An arginine on a helix of an archaeal ArsR family transcriptional regulator stood out at the site faced by an antibody Fv, with two methionines and several lysines nearby.

Target sequence: MKTLSDEEAEKFIMNILREKGKMKTGDVEKEMEKLGAKCPDESVRFLSMLRMKNKIKGKLSVEDKGWMWWI

Starting Fv: VH: QVQLQESGPGLVKPSQTLSLSCTVSGGSISNGFATWSWIRQYPGKGLEWIGYIFLSRYTYYNPSLKSRITISQHTSENQFSLKLNSVTVADTAVYYCARLGNDDDDDRLTTIWGQGTMVTVSS VL: QSVLTQPPSASGSPGQSVTISCTGTSSKFDKNATFSWYQHHPGKAPKLIISENSKRPSGVPDRFSGSKSGNTASLTVSGLQAEDEAEYYCSSFDSSSQQVFGGGTKLTVL

Predicted structure:
């Protein structure tokens, strides 16, 4: 299990969302774990930064019981 | 509606530390996904980003200033601050604090700026 | 020098259109970077007029438009009015999540 740098974490998240589509925060963490990687801090830090930079979209979903993220 | 106001000295001597505060009103500094930023404008020049604090603790600094900057969040006072060490006349500028972030249900970037405060570095 | 390059000035007559360019260096901005534009009248706080290359915040007139091609963002002000005389800054976040401003363009309405 490799702990990613900040920039690597953003790139991995972008690739996951590009390939797999919309998912919850925990699903992003599971996909990164399948790749042998983890964020250097809470994944929401990187997801919310990507959203702020207009690279991804985010919505708090009652139906999905948490934040959903997608490109 | 959220409002931001800069405060601090208007005159600082060379080699001293510039300390500025930004008071947030009409909302909480702890809410939402936003950067709490310092930006400055030199007389007759353009805007320069100094740095921001994100999620109450992650700091990002302009590399040209990084060794001299500290940005801190003071949640109980609903404020965030800038300290800039070892100032010179080159640090004379209007200093702005700003919130940059998304609305909860809109991915578009929104901004709120303070009115700016002039800081002169002079003997 | 800023890694976002803008012309230092631009001008046009009332009713005309003016386009201001902003070019980012490829080493700092990938092809998916998005750009914002700020309007700054002296003595006031800057105002966001375009985000995400082309989105207008609520209250911004539709005569302001933005686009992007490659690493170059463009702001177009059509139907130019006297109050459009201001400084205009492009901005983006670089690959290290640092905010960057262009050098600014002073728009003069003739």
């Amino acid at each position: 299990m490799k702990t990613l740098s900040d920039e690597e974490a953003e790139k991995f998240i972008m690739n996951i969302l590009r390939e797999k589509g919309k998912m919850k925060t925990g699903d992003v963490e599971k996909e990164m774990e399948k790749l042998g990687a983890k964020c250097p801090d809470e994944s929401v830090r990187f997801l919310s930064m990507l959203r702020m930079k207009n690279k991804i979209k985010g919505k708090l979903s009652v139906e999905d019981k948490g934040w959903m993220w997608w490109i | 509606q959220v409002q931001l106001q800069e405060s601090g000295p208007g005159l600082v001597k060379p080699s001293q530390t510039l300390s500025l505060s930004c008071t947030v009103s009409g909302g909480s500094i702890s809410n939402g996904f936003a950067t709490w930023s310092w930006i400055r404008q030199y007389p007759g020049k353009g805007l320069e980003w100094i740095g921001y604090i994100f999620l109450s603790r992650y700091t990002y600094y302009n590399p040209s200033l990084k060794s001299r900057i500290t940005i801190s969040q003071h949640t109980s006072e609903n404020q965030f601050s800038l300290k800039l060490n070892s100032v010179t006349v080159a640090d004379t500028a209007v200093y702005y604090c700003a919130r940059l972030g998304n609305d909860d249900d809109d991915d578009r970037l929104t901004t709120i700026w303070g009115q700016g405060t002039m800081v002169t570095v002079s003997s | 020098q800023s890694v976002l390059t803008q012309p230092p000035s631009a001008s046009g007559s009332p009713g005309q259109s003016v386009t201001i360019s902003c070019t980012g260096t490829s080493s700092k901005f990938d092809k998916n970077a998005t750009f914002s534009w700020y309007q700054h009248h002296p003595g006031k706080a800057p105002k966001l007029i375009i985000s995400e290359n082309s989105k207008r915040p609520s209250g911004v007139p539709d005569r302001f438009s933005g686009s992007k091609s490659g690493n170059t963002a463009s702001l177009t002000v059509s139907g130019l009015q006297a109050e459009d005389e201001a400084e205009y800054y492009c901005s983006s976040f670089d690959s290290s999540s640092q905010q960057v401003f262009g050098g600014g363009t002073k728009l003069t309405v003739l």

All structures and binding effects here were computed, not measured, and may be mistaken. Binder residues are marked heavy or light, and all others belong to the target. Numbering is sequential along each chain. The starting Fv served as the first lead.

Round 1 made heavy Y58->N in CDR-H2, where the tyrosine hydrogen-bonded to target D41 and lay against D41 and R45. Predicted recognition of the target was about equal to that of the current lead, which was retained. Asparagine kept only the R45 contact, suggesting that the D41 bond was dispensable.

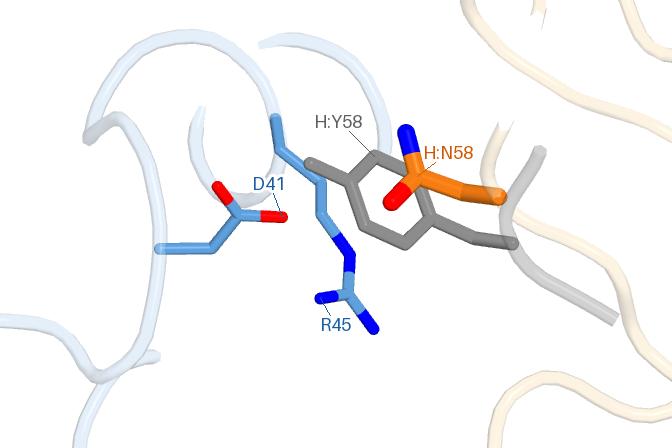
Heavy Y58->N near target D41 and R45, with the old side chain gray, the new one orange and target residues blue. Here and below, any dashes link polar atoms that lie close in one sampled model; a bond that most other predictions lack is treated as absent in the text.

Round 2 tried heavy N102->M + heavy D107->K in CDR-H3. The asparagine touched R51; the aspartate formed a salt bridge with R51, touched K57 and bonded to the G58 backbone. The variant was classed as lowering predicted affinity. Methionine moved to N54 and lysine found no steady partner, probably because a positive charge suited this basic patch poorly.

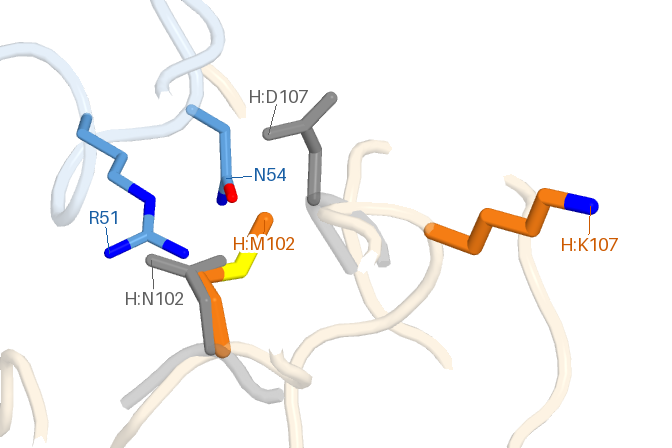
Heavy N102->M + heavy D107->K near target R51 and N54, with the old binder overlaid on the new pose.

Round 3 added two hydroxyls through heavy F33->Y + light F93->Y. The first ring, in CDR-H1, contacted V44, S48 and W67; the second, in CDR-L3, contacted M52 and K53. The pair impaired modelled binding. Light Y93 kept its partners, but heavy Y33 settled against W67 and W69, the binder shifted, and the R51 salt bridge broke. The hydroxyls may have lacked room.

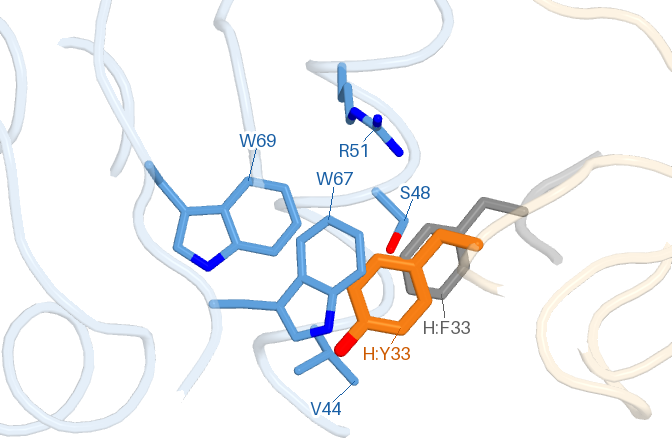
Heavy F33->Y among target V44, S48, R51, W67 and W69.

Round 4, heavy F33->W + heavy Y58->E, enlarged the ring beside W67 and replaced the tyrosine beside D41 and R45. Predicted binding deteriorated sharply versus the current lead. No reliable pose emerged, so crowding by tryptophan and repulsion from D41 remained conjectures.

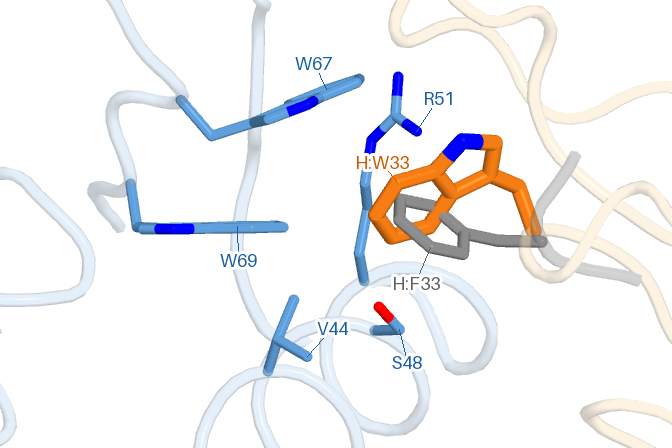
Heavy F33->W with target V44, S48, R51, W67 and W69.

Round 5 combined heavy Y58->Q + light T34->A, changing the same tyrosine and a CDR-L1 threonine bonded to N54 and the K53 backbone. The binder was now expected to bind less readily. Glutamine only grazed R45, alanine touched N54 without either hydrogen bond, and the pose moved. Since the tyrosine had been replaceable in round 1, the lost threonine hydroxyl was a plausible cause.

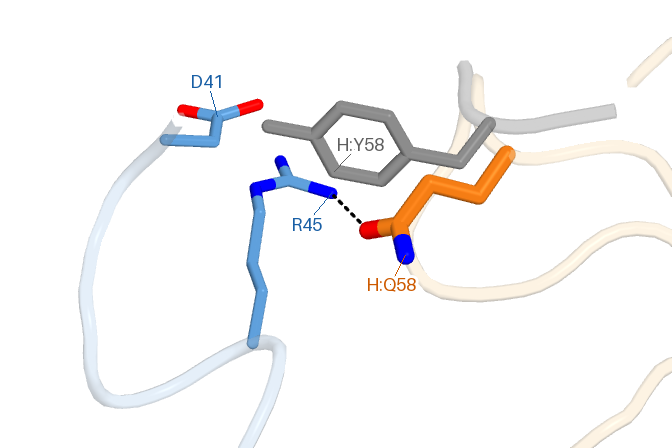
Heavy Y58->Q near target D41 and R45.

Round 6 made heavy L109->Y at a CDR-H3 leucine resting on M52. Had it been adopted, the target would have been held far more weakly, according to the prediction. The binder could not be placed with confidence; perhaps the space beside M52 was too small for a ring.

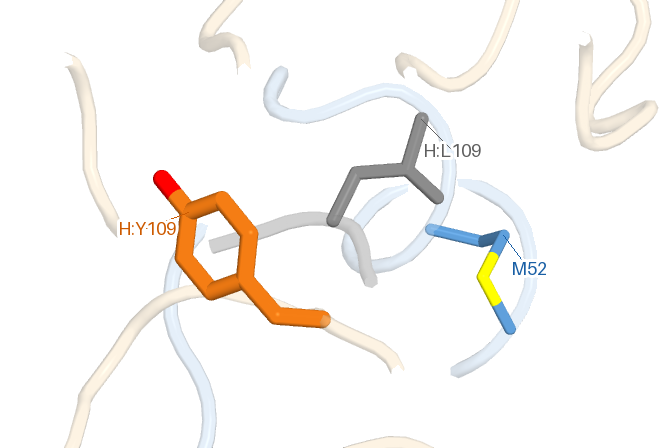
Heavy L109->Y beside target M52.

Round 7 tried heavy L55->H + light S95->T. The CDR-H2 leucine lay against R45, and the CDR-L3 serine brushed E7. Computed recognition was poorer than in the current lead. Histidine contacted V44 instead, and threonine had no steady partner. A nonpolar side chain may have fitted this helix face better than histidine.

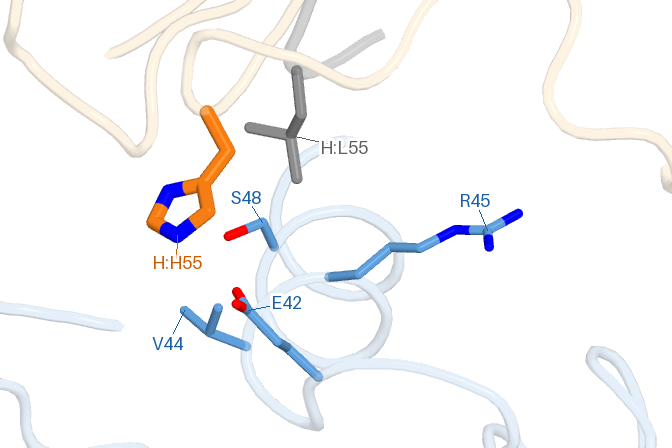
Heavy L55->H among target E42, V44, R45 and S48.

Round 8, heavy F33->S + heavy D107->E, removed the ring against V44, S48 and W67 and lengthened the acid paired with R51. The variant was predicted to be affinity-enhancing and became the current lead. Serine lightly touched R51, M52 and W67, while glutamate formed a salt bridge with K59. Heavy L100 gained M52, heavy L109 gained R51, and heavy N102 hydrogen-bonded to R51. Together the edits apparently let CDR-H3 settle closer.

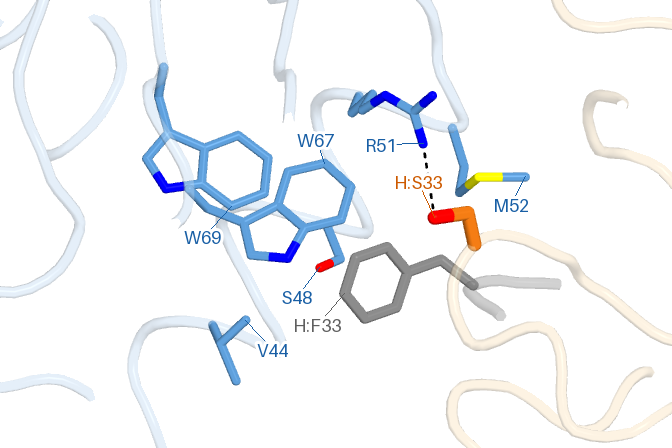
Heavy F33->S among target V44, S48, R51, M52, W67 and W69.

Round 9 made heavy D106->T at a CDR-H3 residue with no steady target contact. The edit impaired predicted binding. Threonine made no contact either, but heavy N102 lost its R51 bond and heavy L109 left R51 and M52. The aspartate may have supported the loop's shape.

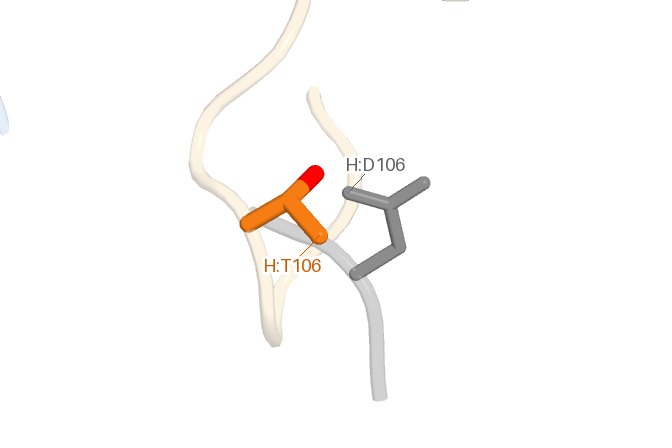
Heavy D106->T, with no target residue close enough to draw.

Round 10 made light D94->G in CDR-L3, where the aspartate skimmed K53. Modelled binding deteriorated versus the current lead. Glycine skimmed K53 too, but despite some gains elsewhere, light E52 lost a salt bridge to K57 and heavy L109 left R51. Added loop flexibility was a possible reason.

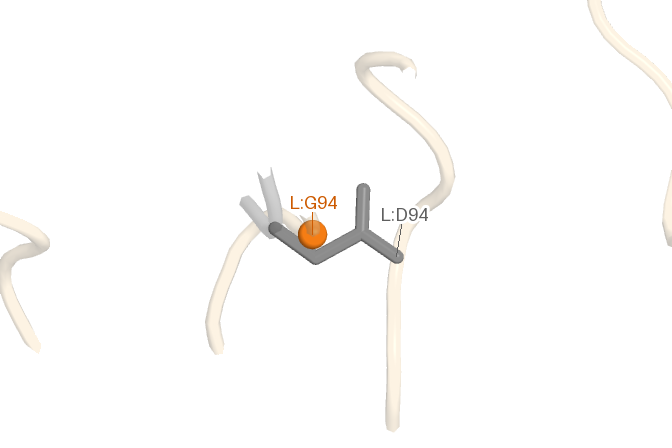
Light D94->G, with no target residue in drawing range.

Round 11, heavy I29->V, trimmed a CDR-H1 residue that had no steady target partner. The binder was now predicted to bind more readily, and the edit was carried forward. Valine also stayed off the target, while light N32 gained a backbone hydrogen bond to K55. Local contacts did not explain the gain.

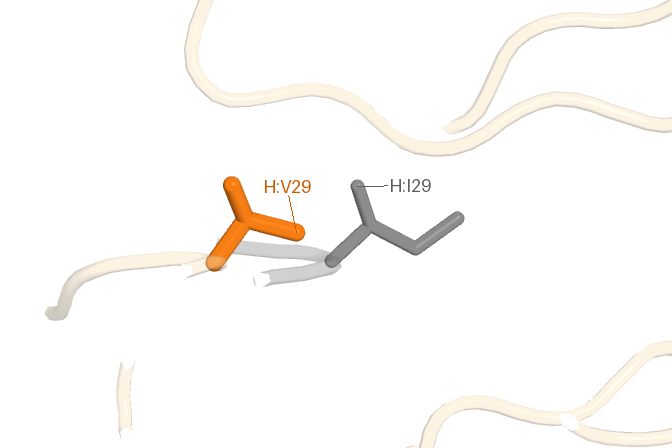
Heavy I29->V, with no target residue near enough to show.

Round 12 tried heavy S33->G + heavy L109->V. The serine by then touched W67 and made a backbone hydrogen bond to R51; the leucine rested on R51 and M52. With these edits, the target was expected to be held far more weakly. Glycine merely brushed L60 and W67, valine lost contact, and the binder shifted. Shortening both side chains probably removed support around R51 and M52.

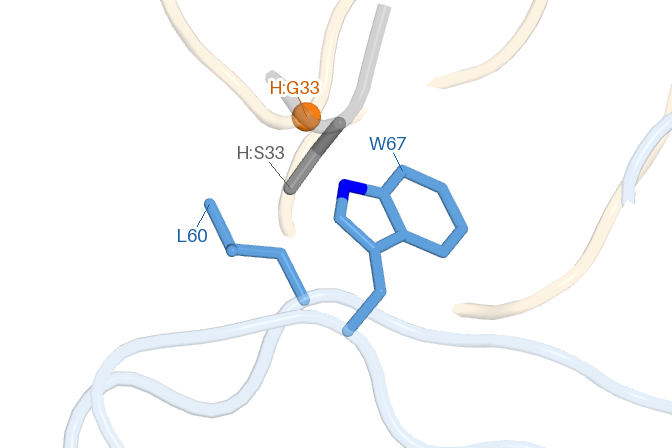
Heavy S33->G near target L60 and W67, with the old binder overlaid on the new pose.

Round 13, heavy G32->L + heavy S33->E, changed that serine and the adjacent glycine, which grazed W67. Predicted recognition improved, and the variant became the current lead. Leucine lay against L60. Glutamate kept the R51 backbone bond, formed a salt bridge with K59, bonded to the L60 backbone and touched L60 and W67. The pair seemed to match both the charged and nonpolar parts of this strand.

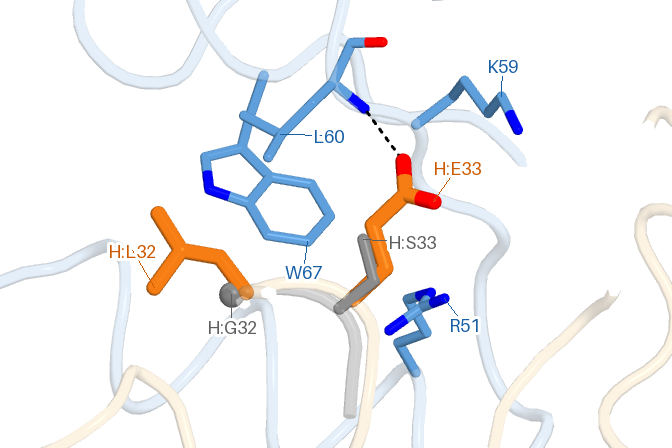
Heavy G32->L + heavy S33->E with target R51, K59, L60 and W67.

Round 14 combined heavy Y58->F + light F93->M. The tyrosine now bonded to E42 and touched R45; the phenylalanine contacted M52 and K53. The variant was classed as roughly preserving predicted affinity and was not kept. Heavy F58 rested on E42 and R45, and light M93 on K53 alone. The tyrosine hydroxyl again looked dispensable.

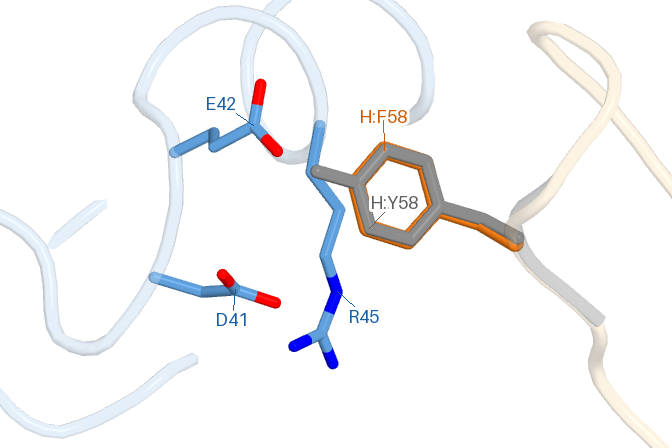
Heavy Y58->F near target D41, E42 and R45.

Round 15, heavy Y58->D + heavy D104->N, replaced the same tyrosine and a CDR-H3 aspartate whose backbone bonded to K59. The pair greatly impaired computed binding. Heavy D58 formed a salt bridge with R45, but heavy N104 lost contact, heavy L32 left L60, and heavy E33 lost its bonds to R51 and K59. The new ion pair apparently could not offset those losses.

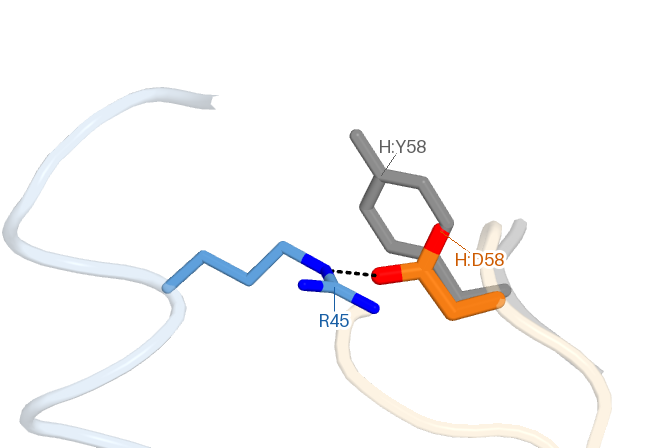
Heavy Y58->D beside target R45, with the old binder overlaid on the new pose.

Round 16 tried light N32->D + light S95->K. The CDR-L1 asparagine bonded through its backbone to K55, and the serine brushed K53. Predicted binding held about steady, and the current lead stayed. Aspartate formed a salt bridge with K55, while lysine only grazed K53. With light D30 already paired to K55, another acid may have added little.

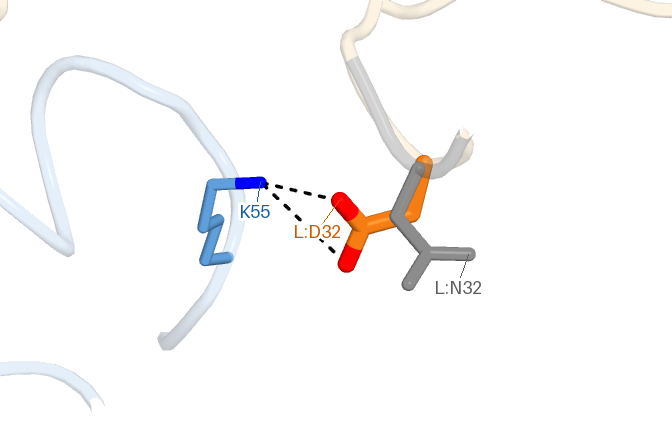
Light N32->D beside target K55.

Round 17 made heavy E33->V + heavy F54->D. The glutamate engaged R51, K59, L60 and W67, and the CDR-H2 ring covered R45, S48, M49 and M52. Were the pair adopted, the predicted hold on the target would be far weaker. Valine retained only W67, and aspartate only bonded to S48. Polar bonds to the strand and nonpolar cover of the helix were lost together, and either could have mattered.

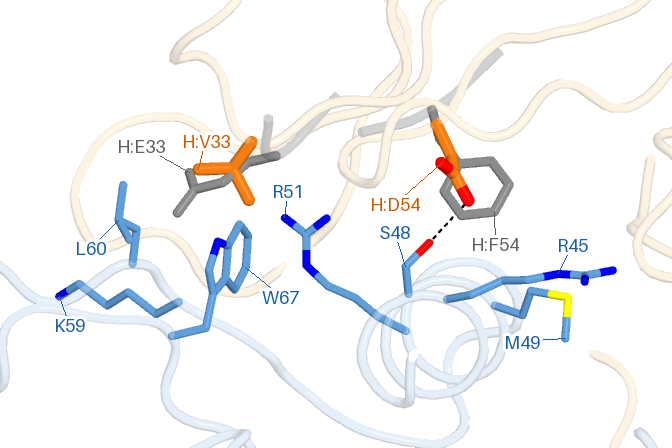
Heavy E33->V + heavy F54->D among target R45, S48, M49, R51, K59, L60 and W67.

The best design was the lead from round 13, predicted to bind far better than the start, with a confidently modelled interface. It carried heavy I29->V + heavy G32->L + heavy F33->E + heavy D107->E.

Final Fv: VH: QVQLQESGPGLVKPSQTLSLSCTVSGGSVSNLEATWSWIRQYPGKGLEWIGYIFLSRYTYYNPSLKSRITISQHTSENQFSLKLNSVTVADTAVYYCARLGNDDDDERLTTIWGQGTMVTVSS VL: QSVLTQPPSASGSPGQSVTISCTGTSSKFDKNATFSWYQHHPGKAPKLIISENSKRPSGVPDRFSGSKSGNTASLTVSGLQAEDEAEYYCSSFDSSSQQVFGGGTKLTVL

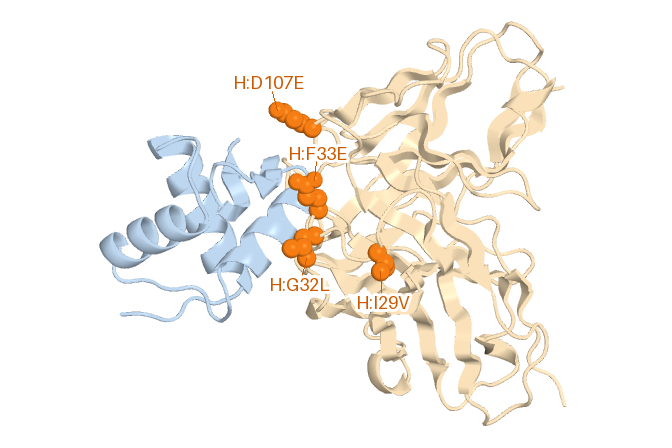
The final complex, with the target pale blue, the binder pale orange and side chains that differ from the start as orange spheres.

The predictions favored a binder spanning the target's helix and neighboring strand. At K59 and L60, they favored leucine at heavy 32 together with glutamate at heavy 33. Along the helix from V44 to M52, they favored an aromatic ring at heavy 54 and leucines at heavy 55 and 109. An acid at heavy 107 suited the basic patch, and a hydroxyl at light 34 appeared to suit K53 and N54. Most of these preferences came from paired edits, whereas single edits supported valine at heavy 29 and aspartates at heavy 106 and light 94, despite little direct contact.

Heavy 58 tolerated asparagine or phenylalanine, but both variants with an acid there fared far worse. The predictions also argued against larger rings, glycine or valine at heavy 33, tyrosine or valine at heavy 109, an acid at heavy 54, and a positive charge at heavy 107.